# Side-chain preferences at a minibinder interface with an ABM domain

A site that mixes nonpolar side chains with exposed charges poses a chemical problem: a binder must cover the former without stripping water from the latter and leaving them unpaired. The target, an ABM domain-containing protein from Pseudoalteromonas, presents such a surface across helices, loops and a strand.

Target sequence: MSNNAIEIVQFQLQENADLAQFEAANAAFQSFIDQQPGVLYRSLAKLADAHSYVDVVYFETMTDAKRIGDAFMENPICQQFAQLIEKDTVKLERYNAVSQTPCEQSA

The starting design is a helical minibinder of 86 residues: SSPEEILEIIIKALKKAKKKLGKPEPFAKEYVEVLDGSIVALIERAYEDEAFKKLVKKEKKSKDPEIKFYIDQLLDIMFYLKIRNN

All structures and outcomes here come from computation, and none reflects a measured affinity.

## Helix 5 and the target surface opposite

The first mutant changes binder Met78 to Leu in helix 5, where the methionine has no steady contact with the target. As a result, predicted affinity is neither gained nor lost. Leucine makes no steady contact either, which probably explains the tolerance, although binder Asn86 now touches target Arg94. The starting design is retained.

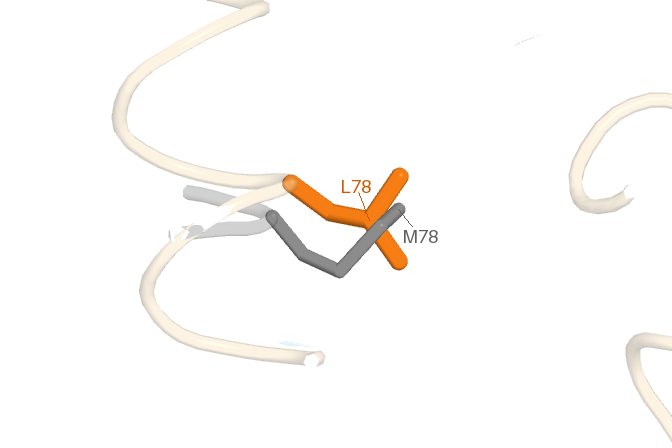
Met78 to Leu, with the old side chain gray and the new one orange; target residues, blue in close-ups, are too distant to appear here. These views use one predicted model apiece and draw its polar contacts as dashes; a bond that most other predictions lack is treated as absent in the text.

The edit Asp76 to Trp replaces a helix 5 residue that forms a salt bridge with target Lys87. It can be thought of as a large upgrade to predicted binding. The indole lies against target Met73, Gln79, Ala82, Gln83 and Lys87, and burying this broad patch likely outweighs an exposed ion pair. This mutant becomes the best design so far.

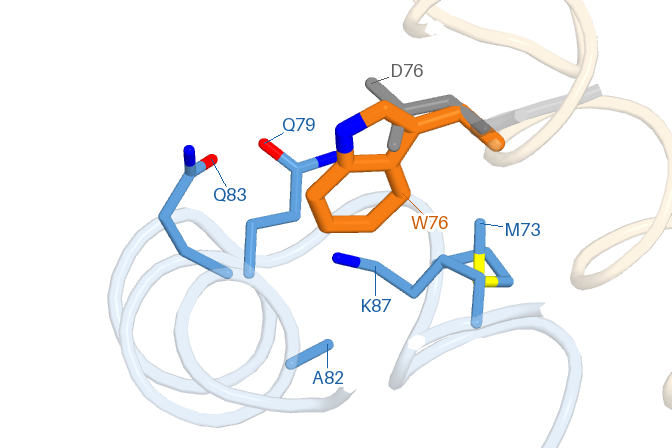
Asp76 to Trp, with target Met73, Gln79, Ala82, Gln83 and Lys87.

Binder Ile83 to Leu alters a helix 5 residue that contacts target Gly69, Phe72 and Met73 and hydrogen-bonds through its backbone to target Arg94. The computed verdict is an impaired binder. Leucine touches target Met73 and Leu92 but loses the other contacts, suggesting that the position of the side-chain branch matters for fit. Ile83 stays.

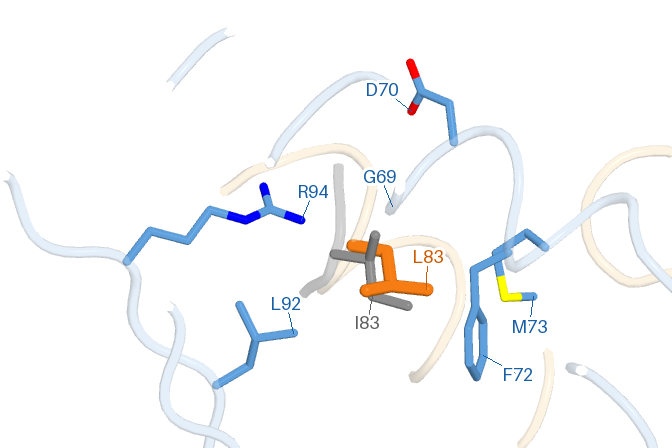
Ile83 to Leu, with target Gly69, Phe72, Met73, Leu92 and Arg94.

Leu75 to Ser shortens a helix 5 side chain that rests on target Lys87. Modelled affinity is essentially unchanged as a result. Serine still touches that lysine, while binder Lys82 gains a hydrogen bond to its backbone and a contact with target Val90. The bulk of leucine appears dispensable, but the edit is not carried forward.

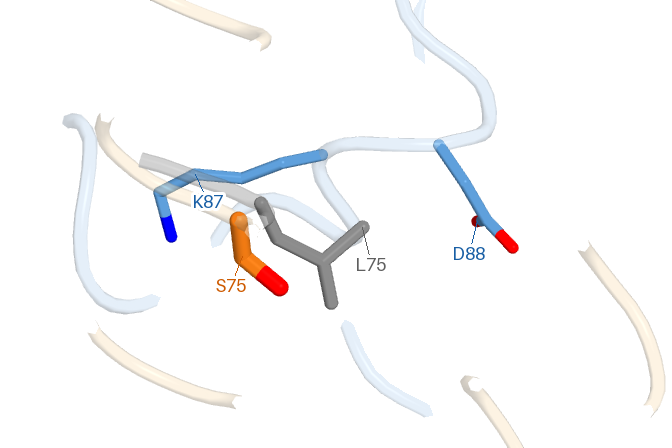
Leu75 to Ser, with target Lys87 and Asp88.

Lys82 to Ile replaces a helix 5 residue that hydrogen-bonds to the backbone of target Val90. This is best regarded as a neutral edit for predicted binding. Isoleucine instead lies against target Leu92, perhaps trading the polar interaction for a nonpolar one of similar value. The binder keeps Lys82.

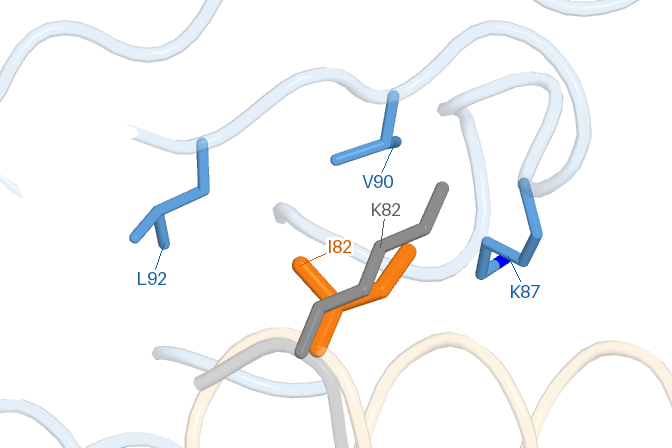
Lys82 to Ile, with target Lys87, Val90 and Leu92.

The next mutant combines binder Leu75 to Ser with Trp76 to Asp. The leucine touches target Lys87, and the tryptophan covers the patch between target Met73 and Lys87. The predicted verdict is a severely impaired binder. Ser75 hydrogen-bonds to target Asp88, and Asp76 recovers its salt bridge with target Lys87. Because the serine edit alone is neutral, the loss points to removal of the indole. Neither edit is kept.

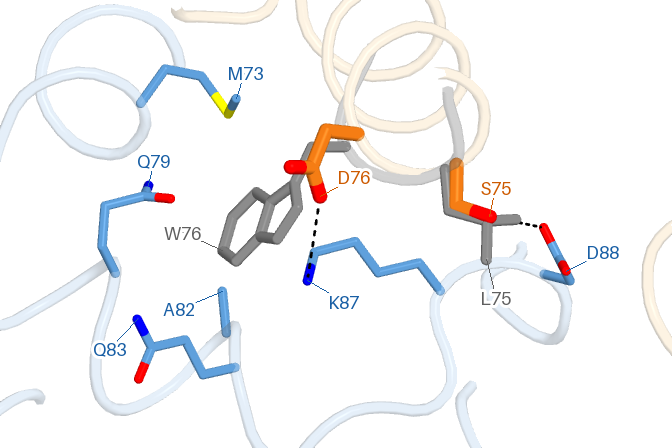
Trp76 to Asp and Leu75 to Ser, with target Met73, Gln79, Ala82, Gln83, Lys87 and Asp88.

## Binder loops and the patch around target Met73

Phe27 to Ser changes a binder loop residue that leans on target Gln79. As a result of this edit, predicted affinity is gained. Serine has no steady contact with the target, so the contacts do not explain the gain. Ser27 joins Trp76 in the best design so far.

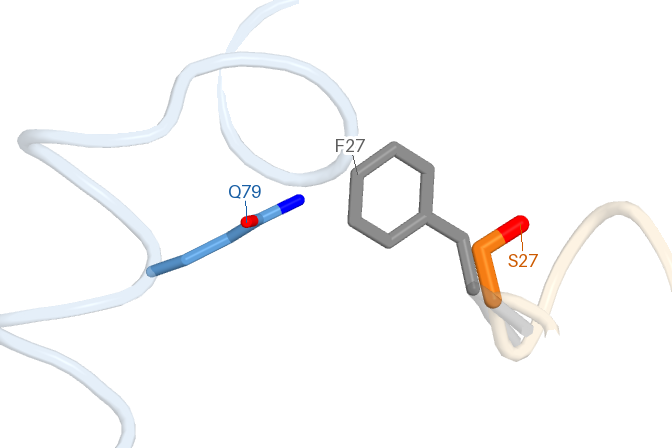
Phe27 to Ser, with target Gln79.

Binder Lys60 to Arg is paired with Phe79 to Met. Lys60, in helix 4, forms a salt bridge with target Glu86, while Phe79, in helix 5, sits among target Phe72, Met73, Ala82, Lys87 and Val90. The pair amounts to a downgrade to modelled binding and is set aside. Arginine preserves the salt bridge, whereas methionine no longer reaches target Met73 or Val90. Reduced packing is a plausible cause, though neither edit is tested alone.

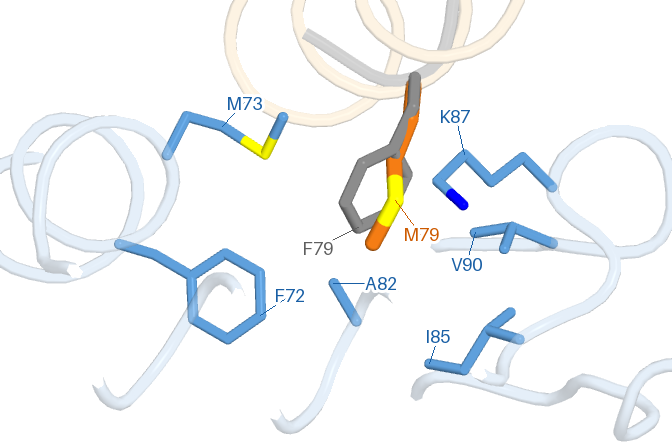
Phe79 to Met, with target Phe72, Met73, Ala82, Ile85, Lys87 and Val90.

Binder Trp76 to His replaces the ring system that spans target Met73, Gln79, Ala82, Gln83 and Lys87. The computed verdict is a much poorer binder. Histidine only grazes target Met73 and Lys87, and its smaller, more polar ring probably cannot cover the patch. Trp76 is retained.

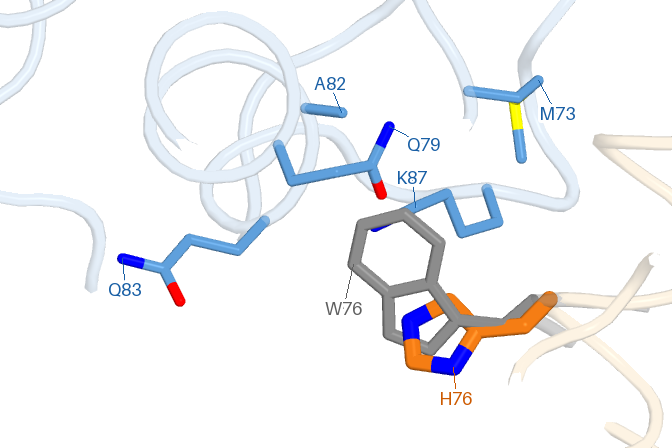
Trp76 to His, with target Met73, Gln79, Ala82, Gln83 and Lys87.

Phe79 to Asp and Tyr80 to Ile alter neighbouring binder residues. Both touch target Met73, and the phenylalanine also meets target Phe72, Ala82, Lys87 and Val90. Predicted affinity falls sharply as a result. The mutant cannot be placed reliably on the target, so its contacts are unknown. A carboxylate in largely nonpolar surroundings is a likely cost, but loss of the tyrosine may contribute. Both edits are dropped.

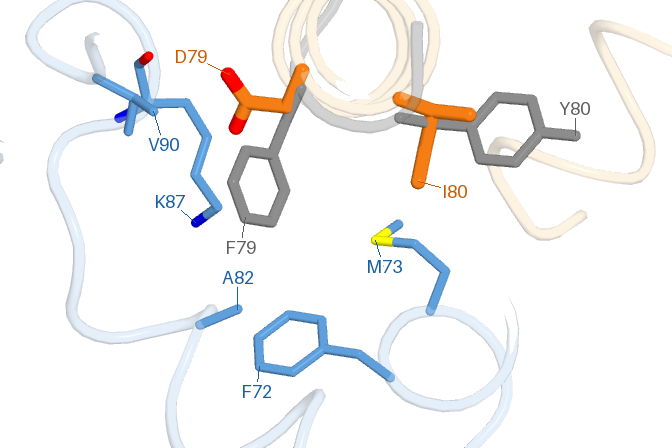
Phe79 to Asp and Tyr80 to Ile, superimposed on the earlier design's pose, with target Phe72, Met73, Ala82, Lys87 and Val90.

Asn86 to Phe changes the binder's C-terminal residue, which rests against target Leu92. This can be read as a large downgrade to predicted binding. Phenylalanine contacts target Leu92, Glu93 and Arg94 and makes a backbone hydrogen bond to that arginine, while binder Ile83 loses its own. The added contacts may come at the expense of how helix 5 is seated. Asn86 stays.

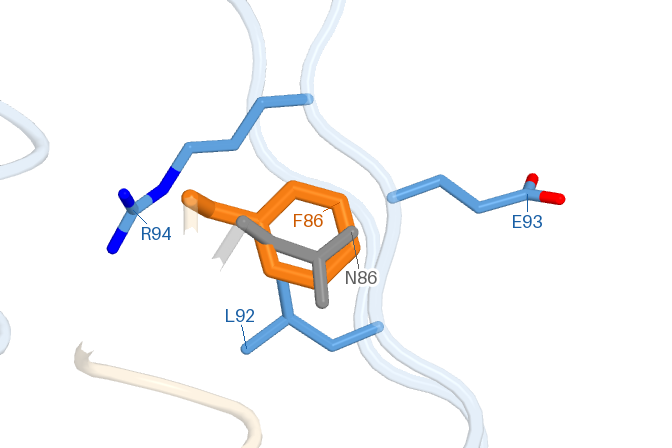
Asn86 to Phe, with target Leu92, Glu93 and Arg94.

## The acidic edge and the adjoining nonpolar surface

Tyr47 to Phe in helix 3 accompanies Lys57 to Arg in helix 4; both original binder residues only brush target Asp88. The predicted verdict is an improved binder. Phe47 settles against target Asp88, and Arg57 forms a salt bridge with it while also contacting target Glu86. Binder Met78 now reaches target Lys87 and Asp88. Closer engagement of this acidic edge probably helps, although the credit cannot be divided. Both edits enter the best design so far.

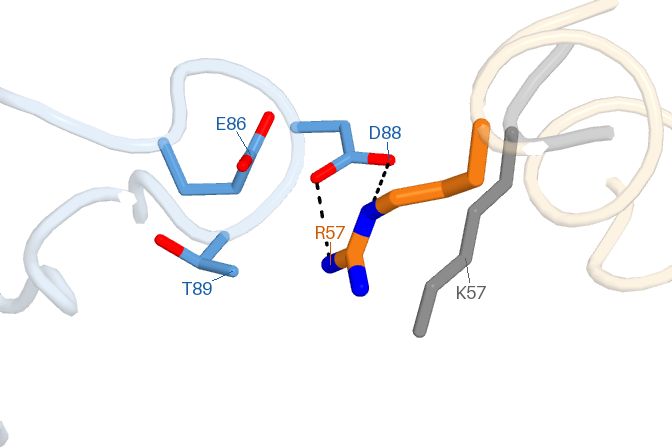
Lys57 to Arg, with target Glu86, Asp88 and Thr89.

Binder Phe47 to Gln and Phe79 to Ser replace, respectively, the ring beside target Asp88 and the ring among target Phe72, Met73, Ala82, Lys87 and Val90. As a result, much of the modelled affinity is lost, and no dependable binding arrangement emerges. The outcome is consistent with a need for nonpolar bulk at position 79, but the glutamine could share responsibility. Neither edit is carried forward.

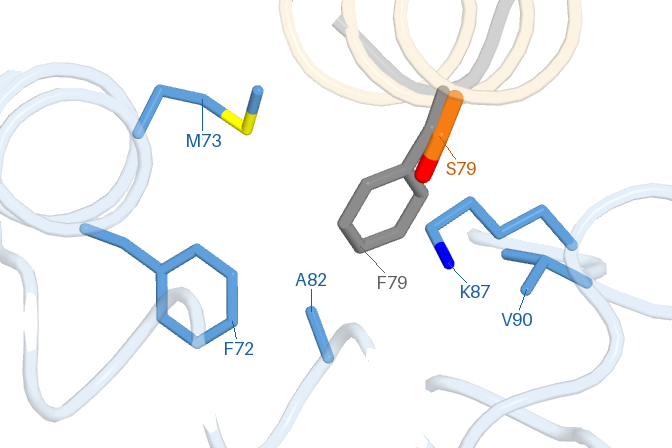
Phe79 to Ser, superimposed on the earlier design's pose, with target Phe72, Met73, Ala82, Lys87 and Val90.

Another mutant joins binder Lys60 to Val with Trp76 to Tyr. The lysine pairs with target Glu86, and the tryptophan spans the surface from target Met73 to Lys87. Together the edits represent a large downgrade to expected binding and are discarded. Valine makes no steady contact, and tyrosine touches only target Lys87. The reduced coverage recalls histidine at position 76, although the missing salt bridge may also matter.

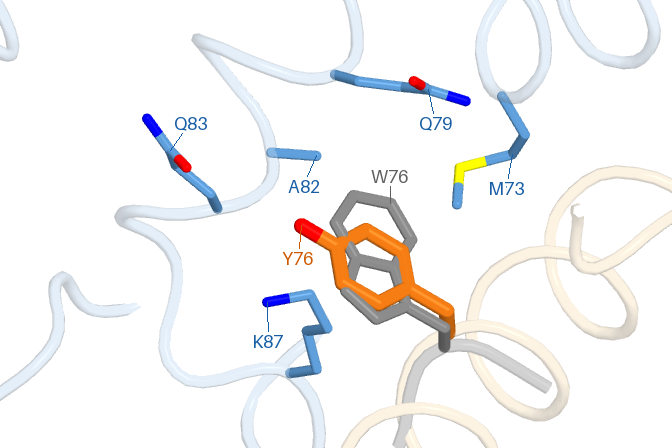
Trp76 to Tyr, with target Met73, Gln79, Ala82, Gln83 and Lys87.

Binder Met78 to Leu is next combined with Phe79 to Leu. The methionine now contacts target Lys87 and Asp88, and the phenylalanine still meets target Phe72, Met73, Ala82, Lys87 and Val90. The computed verdict is an improved binder. Leu78 touches target Asp88, and Leu79 retains target Met73, Lys87 and Val90. Binder Lys53 takes over packing against target Asp88 from binder Arg57, which keeps its salt bridge. These contacts do not clearly explain the gain, and the earlier neutral result for Leu78 comes from a design in which that position lacks contacts, so neither edit earns sole credit. Both join the best design so far.

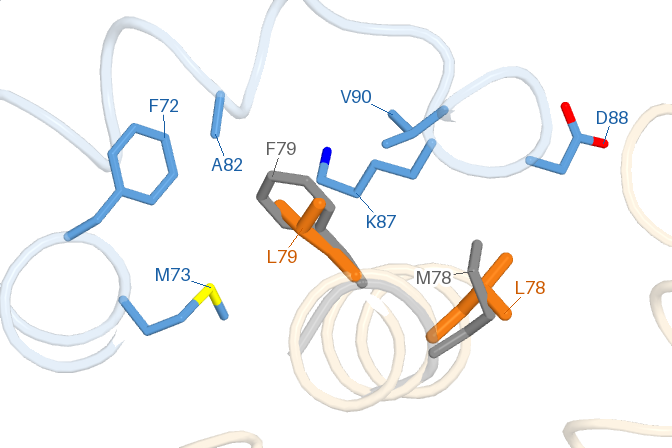
Phe79 to Leu and Met78 to Leu, with target Phe72, Met73, Ala82, Lys87, Asp88 and Val90.

Binder Leu79 to Ile is paired with Ile83 to Glu. Leu79 contacts target Met73, Lys87 and Val90, while Ile83 contacts target Gly69, Phe72 and Met73 and bonds through its backbone to target Arg94. As a result of these edits, predicted affinity is lost. Ile79 keeps the same partners. Glu83 retains target Gly69 and the backbone bond and adds a salt bridge with target Arg94, but it leaves target Phe72 and Met73 and approaches the like charge of target Asp70. Binder Lys61 also loses its salt bridge with target Glu15, and binder Trp76 its contact with target Gln83. Repulsion and lost packing may outweigh the new ion pair, though the edits are not separated. Neither is kept.

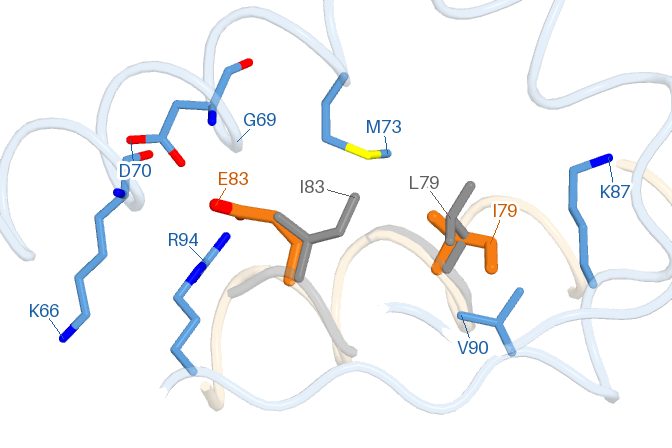
Ile83 to Glu and Leu79 to Ile, with target Gly69, Asp70, Met73, Lys87, Val90 and Arg94.

## The whole interface

The best design overall carries Phe27 to Ser, Tyr47 to Phe, Lys57 to Arg, Asp76 to Trp, Met78 to Leu and Phe79 to Leu. Its interface is modelled with confidence, and it is predicted to bind far better than the starting design.

Final sequence: SSPEEILEIIIKALKKAKKKLGKPEPSAKEYVEVLDGSIVALIERAFEDEAFKKLVRKEKKSKDPEIKFYIDQLLWILLYLKIRNN

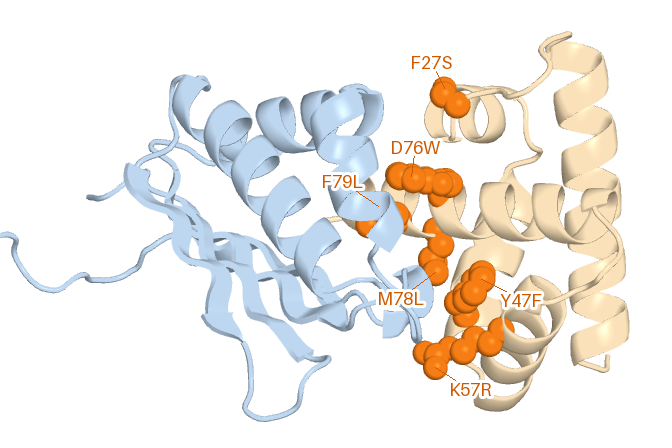
The final complex, with the target pale blue, the binder pale orange and the side chains that differ from the start as orange spheres.

The predictions favor an interface carried by nonpolar side chains on binder helix 5. The clearest preference is for tryptophan at position 76, covering the surface from target Met73 to Lys87. Binder position 79 suits leucine or phenylalanine, both of which reach target Met73 and Val90, and position 83 suits isoleucine with its backbone bonded to target Arg94. Around this center, the favored design places binder Phe47 and Arg57 at target Asp88, binder Lys60 at target Glu86 and binder Lys61 at target Glu15. Serine is preferred to phenylalanine at binder position 27, while positions 75, 78 and 82 tolerate the substitutions tried.

The predictions argue against smaller side chains at binder position 76, leucine at 83 and phenylalanine at 86. Less directly, because the evidence comes from paired edits, they also discourage small polar or acidic residues at 79 and a negative charge at 83 near target Asp70.